# Redesigning a minibinder for proteasome chaperone 3

The target is proteasome chaperone 3 from the yeast Cyberlindnera fabianii, or possibly one domain of it.

Target sequence: MSLNATKTITEVLQGREISVQSVDFADKHLLFVRVDGEADTTFDVKAPDANTMLQLQLGGQSAAEDFTCEKTCLIGQNTNLKLGIAVNQIAKVLYTNSESRNLVISISSKLFASPSSGNEFETLVDLLQLVKRVIT

The starting minibinder, 63 residues long: DLDDYEEKIKILKDLYLYASRYFDEKTKKNKVRYAIADENEPELPPEAIISKKKFDEFIKKRR

Backbone model:
């Protein structure tokens, strides 16, 4: 009996290999976001309540604009604001697309390491597209 | 195979981190390969890498 499905999408962006991998557990969704194979920070993300999920899935603009996930840092440090924003946006993508389980996400802080980079918005947009592709 | 990992660490109620330390010849750095799985996982869960320094910090916080 196989309880898990997995899908991985890998792209080379700015000379770095970025991979997004989705793994279905029975009661959790596991997601890896690796930069050159590394993921140094792990969060446990609580699924939003049923009303929030319903409003996201019905396409409510207010629910999407106000979405903020509850997360606990299991590995690494919860001090990188940009990484926290990225995790919030990833969770929104999942829960908008019919996810109902808690999310465990291992993600690389290297995605947003440079304070002077002008590419962080583009990096986030590209990452969210990879997440959408891996979960559909 | 989950049995091939050196360490098994509980990170949530039903979720475990499996880890092995190694030396990366390409970067000349000590690293840890890890997988995250529950008790009902398939034999080969996916892996990621973390530096030895960051992994040791994680272990130290747990005592």

The site consists mostly of strands and loops. The target's strands present hydrophobic Val23, Leu30, Phe32, Leu74, Ile75 and Val104 alongside charged Arg34, Asp40 and Asp44. Loops contribute Phe25 through Lys28, Gly37 through Ala39, Gly76 and Gln77.

Each design makes one replacement in the current lead, the best design so far. Every structure and outcome here comes from computer prediction, and none has been measured at the bench.

## Tyr34→Phe

The binder's Tyr34, in its third strand, rests on the target's Phe32 and hydrogen-bonds to the backbone of Ala39. What happens when the ring loses its hydroxyl?

The replacement is predicted to be strongly deleterious, and no reliable binding pose emerges. Phenylalanine keeps the ring but cannot donate a side-chain hydrogen bond, so the link to Ala39 probably matters.

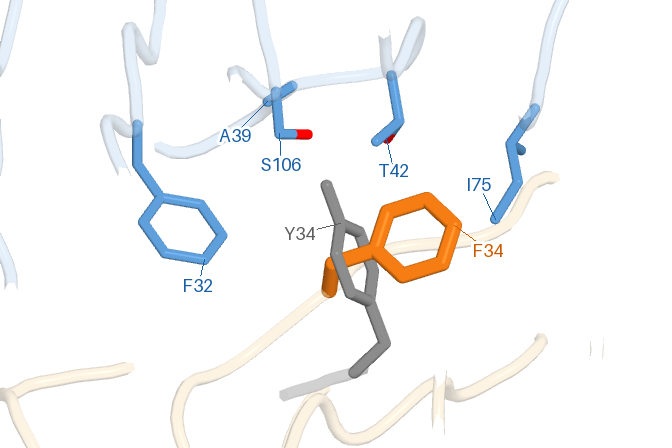
Tyr34→Phe near the target's Phe32 and Ala39, with the old side chain gray, the new one orange and target residues blue. These views use one predicted model apiece and draw its polar contacts as dashes; the discussion ignores those that don't recur across predictions.

## Ile49→Leu

Ile49, in the binder's fourth strand, pairs its backbone with the target's Gly37 and Ala39 and lies against Gly37 and Glu38. How does its isomer leucine fare?

It scores far below the current lead, with the binder's placement uncertain. Leucine has the same backbone groups, but isoleucine branches at the β-carbon, which favors an extended strand and may hold those groups in position.

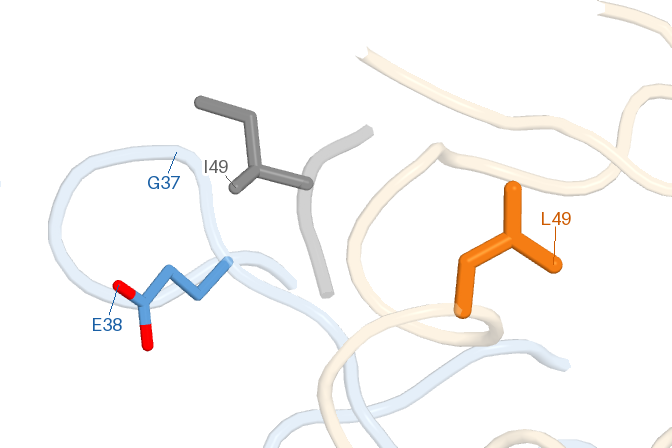
Ile49→Leu overlaid on the earlier pose, beside the target's Gly37 and Glu38.

## Ile50→Tyr

Next along that strand, the binder's Ile50 leans on the target's Asp40. What does an aromatic ring do here?

The design is far inferior by the score and yields no dependable complex. Tyrosine may be too bulky for this spot, and it also gives up β-branching.

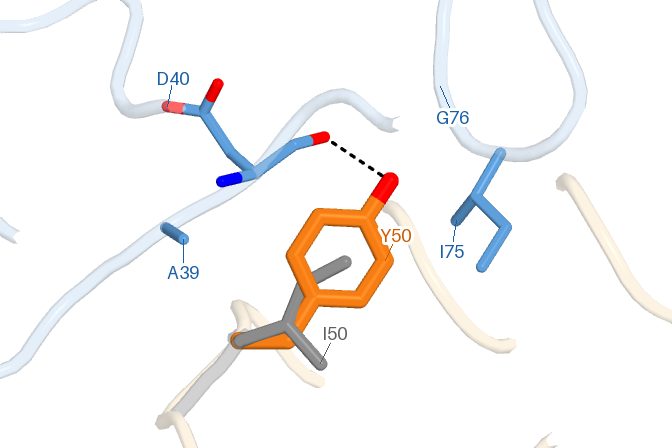
Ile50→Tyr with the target's Ala39, Asp40, Ile75 and Gly76.

## Ala48→Ser

Also in the fourth strand, the binder's Ala48 sits against the target's Phe32 and Arg34. How much does an added hydroxyl matter?

A great deal: serine scores far below alanine, and the prediction cannot settle on a pose. A methyl group suits the face of Phe32, whereas a hydroxyl tucked there might shed water without finding a partner.

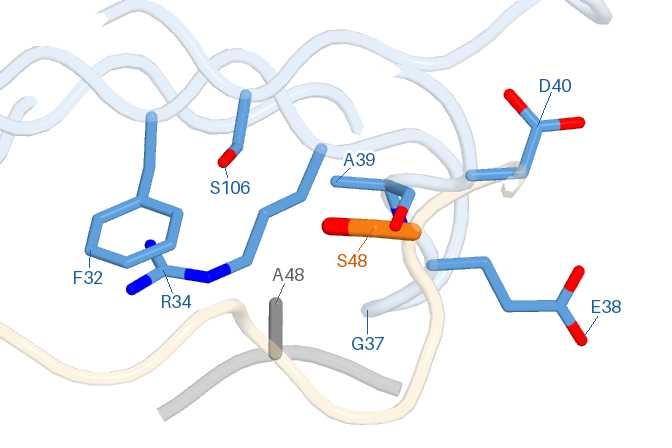
Ala48→Ser overlaid on the earlier pose, near the target's Phe32, Arg34 and Ala39.

## Asn40→Gly

Asn40 lies in a binder loop and has no consistent contact with the target. What follows from removing its side chain?

The change is predicted to be highly deleterious, leaving no trustworthy pose. The contacts do not explain this, though glycine might loosen the loop between the third and fourth strands.

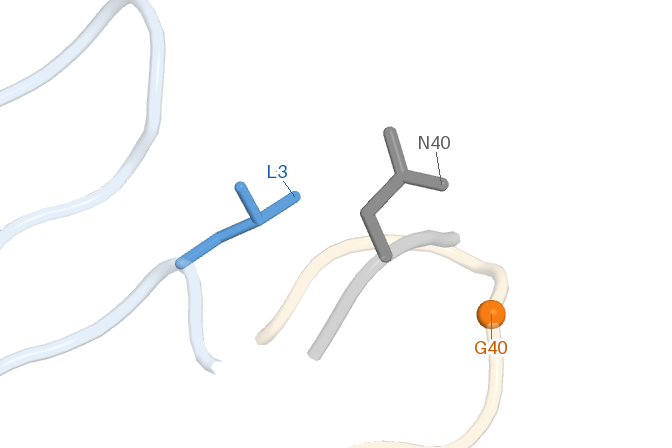
Asn40→Gly overlaid on the earlier pose, with the target's Leu3.

## Ile36→Leu

From the binder's third strand, Ile36 touches the target's Leu30 and Phe32. Does this hydrophobic patch distinguish between isomers?

Apparently so, since leucine is far inferior by the score. It still touches Leu30 but loses Phe32, and the binder shifts. Binder Lys31 loses its salt bridge to the target's Glu38, and binder Ile49 no longer nestles against Gly37 and Glu38. Shape seems to count as much as hydrophobicity.

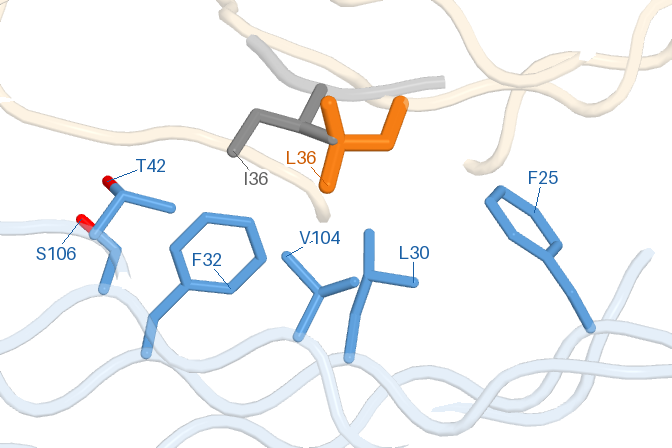
Ile36→Leu among the target's Phe25, Leu30, Phe32 and Val104.

## Ile49→Asn

The binder's Ile49 touches the target's Gly37 and Glu38 and bonds through its backbone to Gly37 and Ala39. How does a polar amide compare?

Asparagine scores far below isoleucine and gives no credible pose. Since hydrophobic leucine fares similarly, polarity cannot be the whole story. Both lack β-branching, which supports the idea that strand geometry matters here.

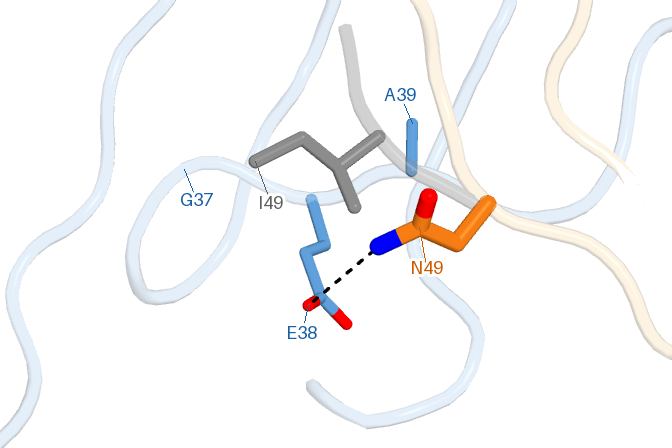
Ile49→Asn beside the target's Gly37, Glu38 and Ala39.

## Ala48→Leu

Only a methyl group extends from the binder's Ala48 toward the target's Phe32 and Arg34. What about a larger hydrophobic group?

Leucine is predicted to be severely deleterious, and the docking becomes uncertain. Together with serine, it suggests a tight, nonpolar space. Extra bulk could also pry neighboring Ile49 from its backbone partners.

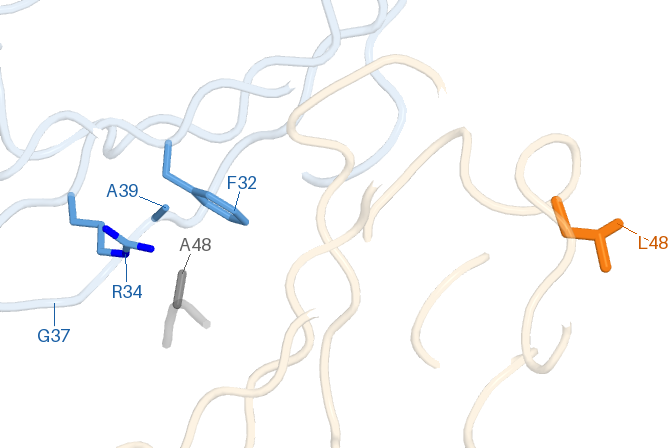
Ala48→Leu overlaid on the earlier pose, with the target's Phe32, Arg34, Gly37 and Ala39.

## Ile36→Phe

The binder's Ile36 spans the target's Leu30 and Phe32. How does a ring do on that patch?

This design falls far below the current lead in score, without a convincing pose. Phenylalanine is hydrophobic but, like leucine, has a different outline from isoleucine, again pointing to a specific fit.

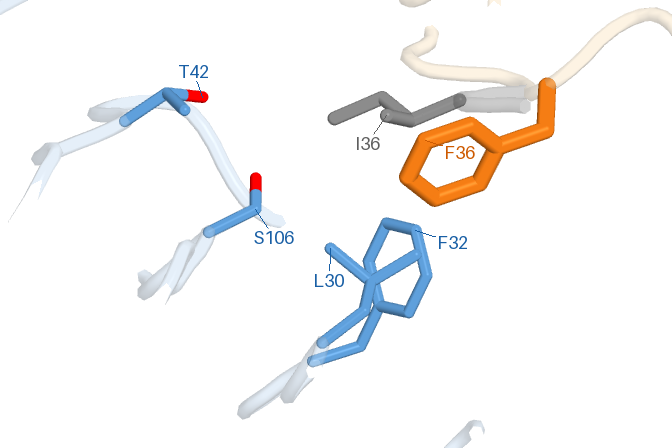
Ile36→Phe near the target's Leu30, Phe32, Thr42 and Ser106.

## Lys54→Arg

In the binder's helix, Lys54 lies against the target's Asp40 and forms a salt bridge with it. Is one positive charge equivalent to another?

Arginine is far inferior by the score, and no well-defined complex appears. The charge is preserved, so the broad, flat guanidinium group may be hard to accommodate.

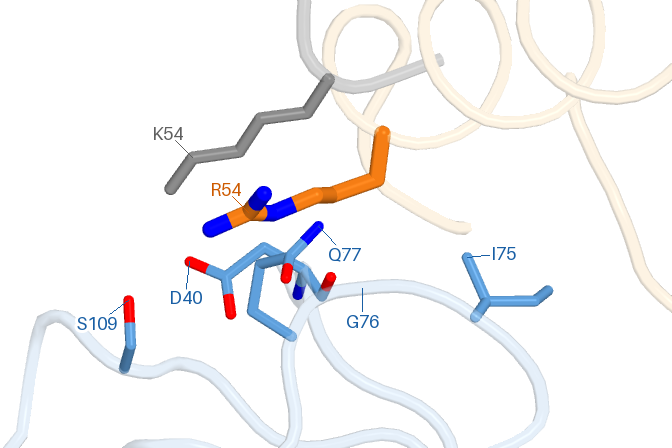
Lys54→Arg with the target's Asp40, Ile75, Gly76 and Gln77.

## Pro46→Gly

At the start of the binder's fourth strand, Pro46 presses on the target's Val23 and Phe32. What comes of trading the most rigid residue for the most flexible?

The replacement is predicted to be beneficial, and this design becomes the current lead. Gly46 only grazes the target's Gln21, Val23 and Phe32, while binder Asp38 gains a salt bridge to the target's Lys28. With less direct packing, the benefit plausibly comes from backbone freedom that lets nearby residues settle.

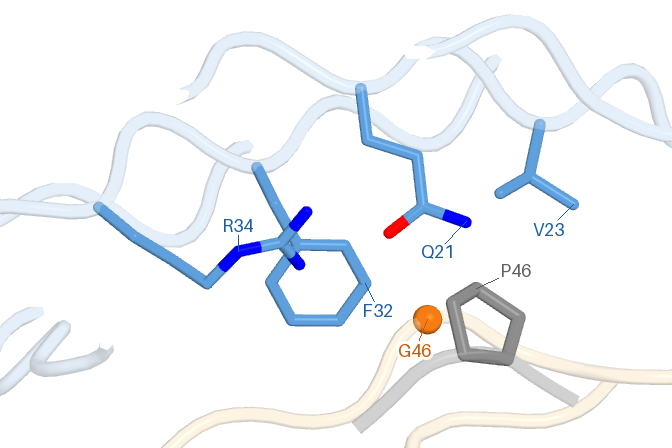
Pro46→Gly beside the target's Gln21, Val23, Phe32 and Arg34.

## Leu15→Phe

With Gly46 now in place, Leu15 in the binder's second strand contacts the target's Phe25, Lys28 and Val104. What difference does a ring make?

The change is predicted to be about neutral and is not carried forward. Phe15 touches the same residues. Binder Leu12 gains contact with the target's Lys28 and binder Tyr34 a hydrogen bond to Ser106, but the Asp38 salt bridge to Lys28 disappears. These shifts may offset one another.

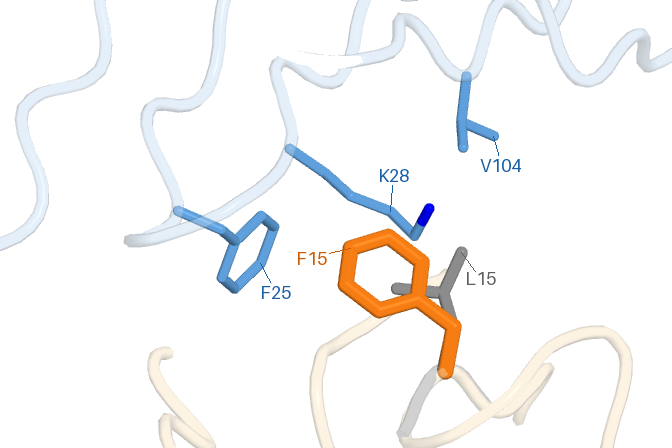
Leu15→Phe against the target's Phe25, Lys28 and Val104.

## Pro45→Phe

Pro45, in the binder loop just before Gly46, only brushes the target's Gln21. How does phenylalanine fare in its place?

It scores above the current lead and takes over, so Gly46 and Phe45 both go forward. The ring makes just glancing contact with Gln21 and Val23. Binder Leu44 now packs against the target's Phe25, while binder Phe58 loses contact with Leu74. The gain may owe more to a rearranged loop than to the ring itself.

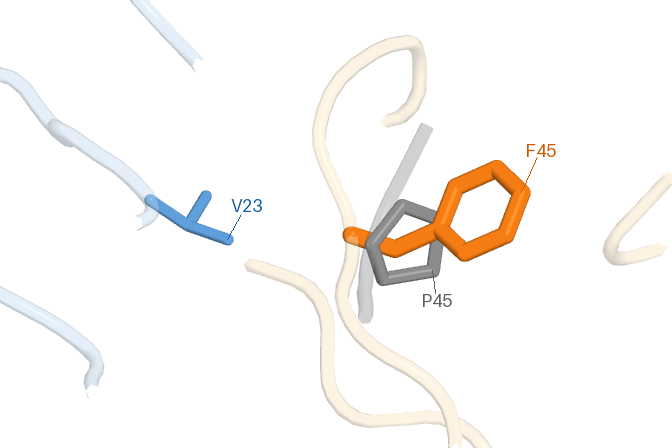
Pro45→Phe near the target's Val23.

## Ala48→Phe

In the new lead, the binder's Ala48 still faces the target's Phe32 and Arg34. What happens with an aromatic side chain between them?

The result is far inferior by the score, with no reliable placement of the binder. A ring could in principle stack on either neighbor, but the serine and leucine results also suggest little room beyond a methyl group.

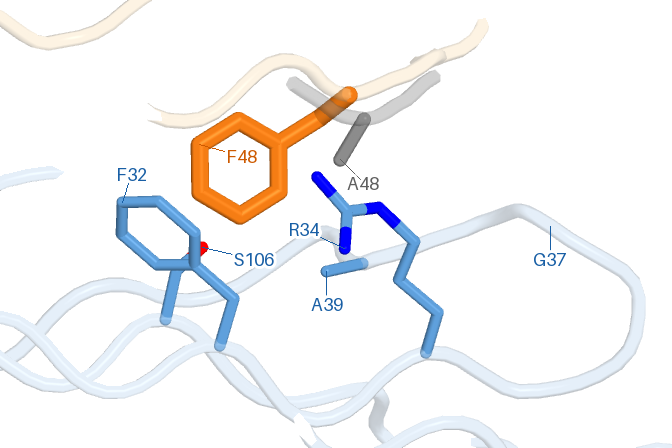
Ala48→Phe with the target's Phe32, Arg34, Gly37 and Ala39.

## Asp38→Ile

Asp38, in the binder's third strand, touches the target's Phe25 and forms a salt bridge with Lys28, but also lies near the like-charged Asp27. What is the net effect of making it hydrophobic?

It is predicted to be strongly deleterious. Ile38 packs against Phe25 and Lys28, but the salt bridge is gone. Contacts also reshuffle elsewhere: binder Lys31 pairs with the target's Glu38, for example, while binder Ala48 loses Arg34 and binder Lys61 loses its hydrogen bond to Gly76. Attraction to Lys28 seems to outweigh repulsion from Asp27.

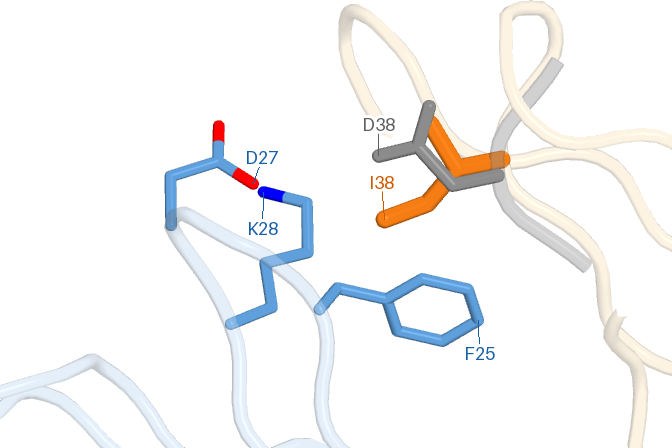
Asp38→Ile beside the target's Phe25, Asp27 and Lys28.

## Ile36→Asn

The binder's Ile36 still covers the target's Leu30 and Phe32. How does a small polar residue compare?

Asparagine scores far below the current lead, and the pose is left unresolved. An amide is a poor match for a hydrophobic patch, and like leucine and phenylalanine it lacks the β-branched shape this position appears to need.

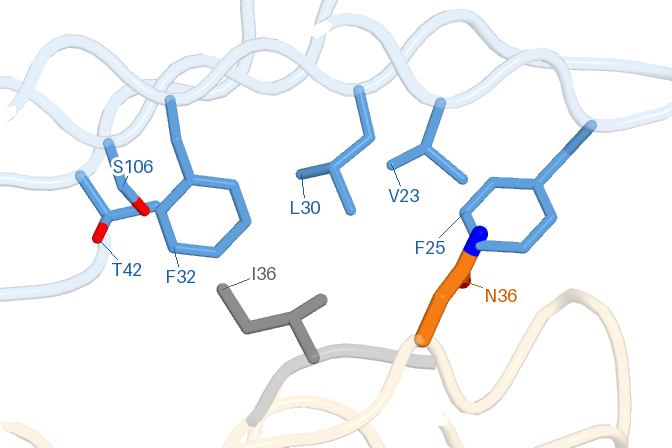
Ile36→Asn overlaid on the earlier pose, near the target's Val23, Leu30 and Phe32.

## Lys54→Leu

The binder's Lys54 offers the target's Asp40 both packing and an opposite charge. What happens with an uncharged side chain?

Leucine is predicted to be roughly neutral, so the current lead keeps lysine. Leu54 touches Asp40 and Gln77. Binder Lys31 gains a salt bridge to the target's Glu38, Phe45 a backbone hydrogen bond to Gln21, and Ile49 contact with Glu38, while Lys61 loses its bond to Gly76. The Asp40 salt bridge thus looks dispensable. Fit may matter more than charge, although arginine was tried in an earlier lead.

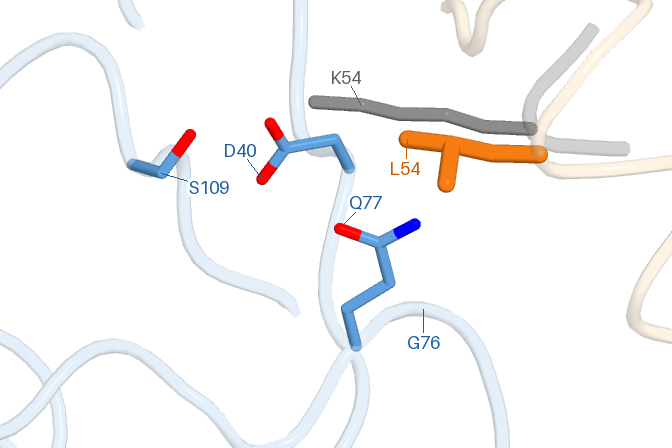
Lys54→Leu with the target's Asp40, Gly76, Gln77 and Ser109.

## The final design

The best design overall carries Pro45→Phe and Pro46→Gly. It scores far above the starting binder, and its interface is predicted with confidence.

Final sequence: DLDDYEEKIKILKDLYLYASRYFDEKTKKNKVRYAIADENEPELFGEAIISKKKFDEFIKKRR

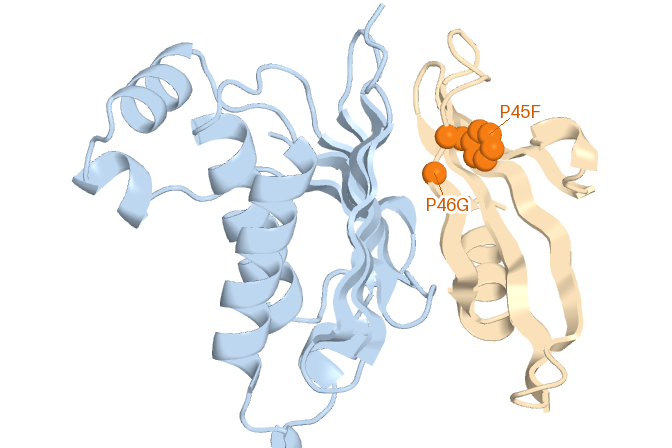
The final complex, with the target pale blue, the binder pale orange and the side chains at the replaced positions, Phe45 and Gly46, as orange spheres.

## What this target wants from a binder

The predictions favor a precise fit around the target's Phe32 and the backbone of Gly37 and Ala39. On the binder, that means tyrosine with its hydroxyl at 34, isoleucine at 36 and small, nonpolar alanine at 48. Isoleucine is also preferred at 49, where the backbone pairs with the target, and over tyrosine at 50. Even conservative replacements are best avoided in this core.

Around it, the predictions favor aspartate at binder position 38, facing the target's Lys28, and asparagine over glycine at 40. Position 54 accepts lysine or leucine but disfavors arginine, and position 15 takes leucine or phenylalanine. The binder's Leu12, Glu41, Leu44, Glu47, Phe58 and Lys61 also contact the target, though none was varied.

The predicted gains lie where the binder's loop enters its fourth strand. There, phenylalanine at 45 and glycine at 46 are favored over prolines, probably because a freer backbone lets the surrounding residues meet the target's Phe25 and Lys28.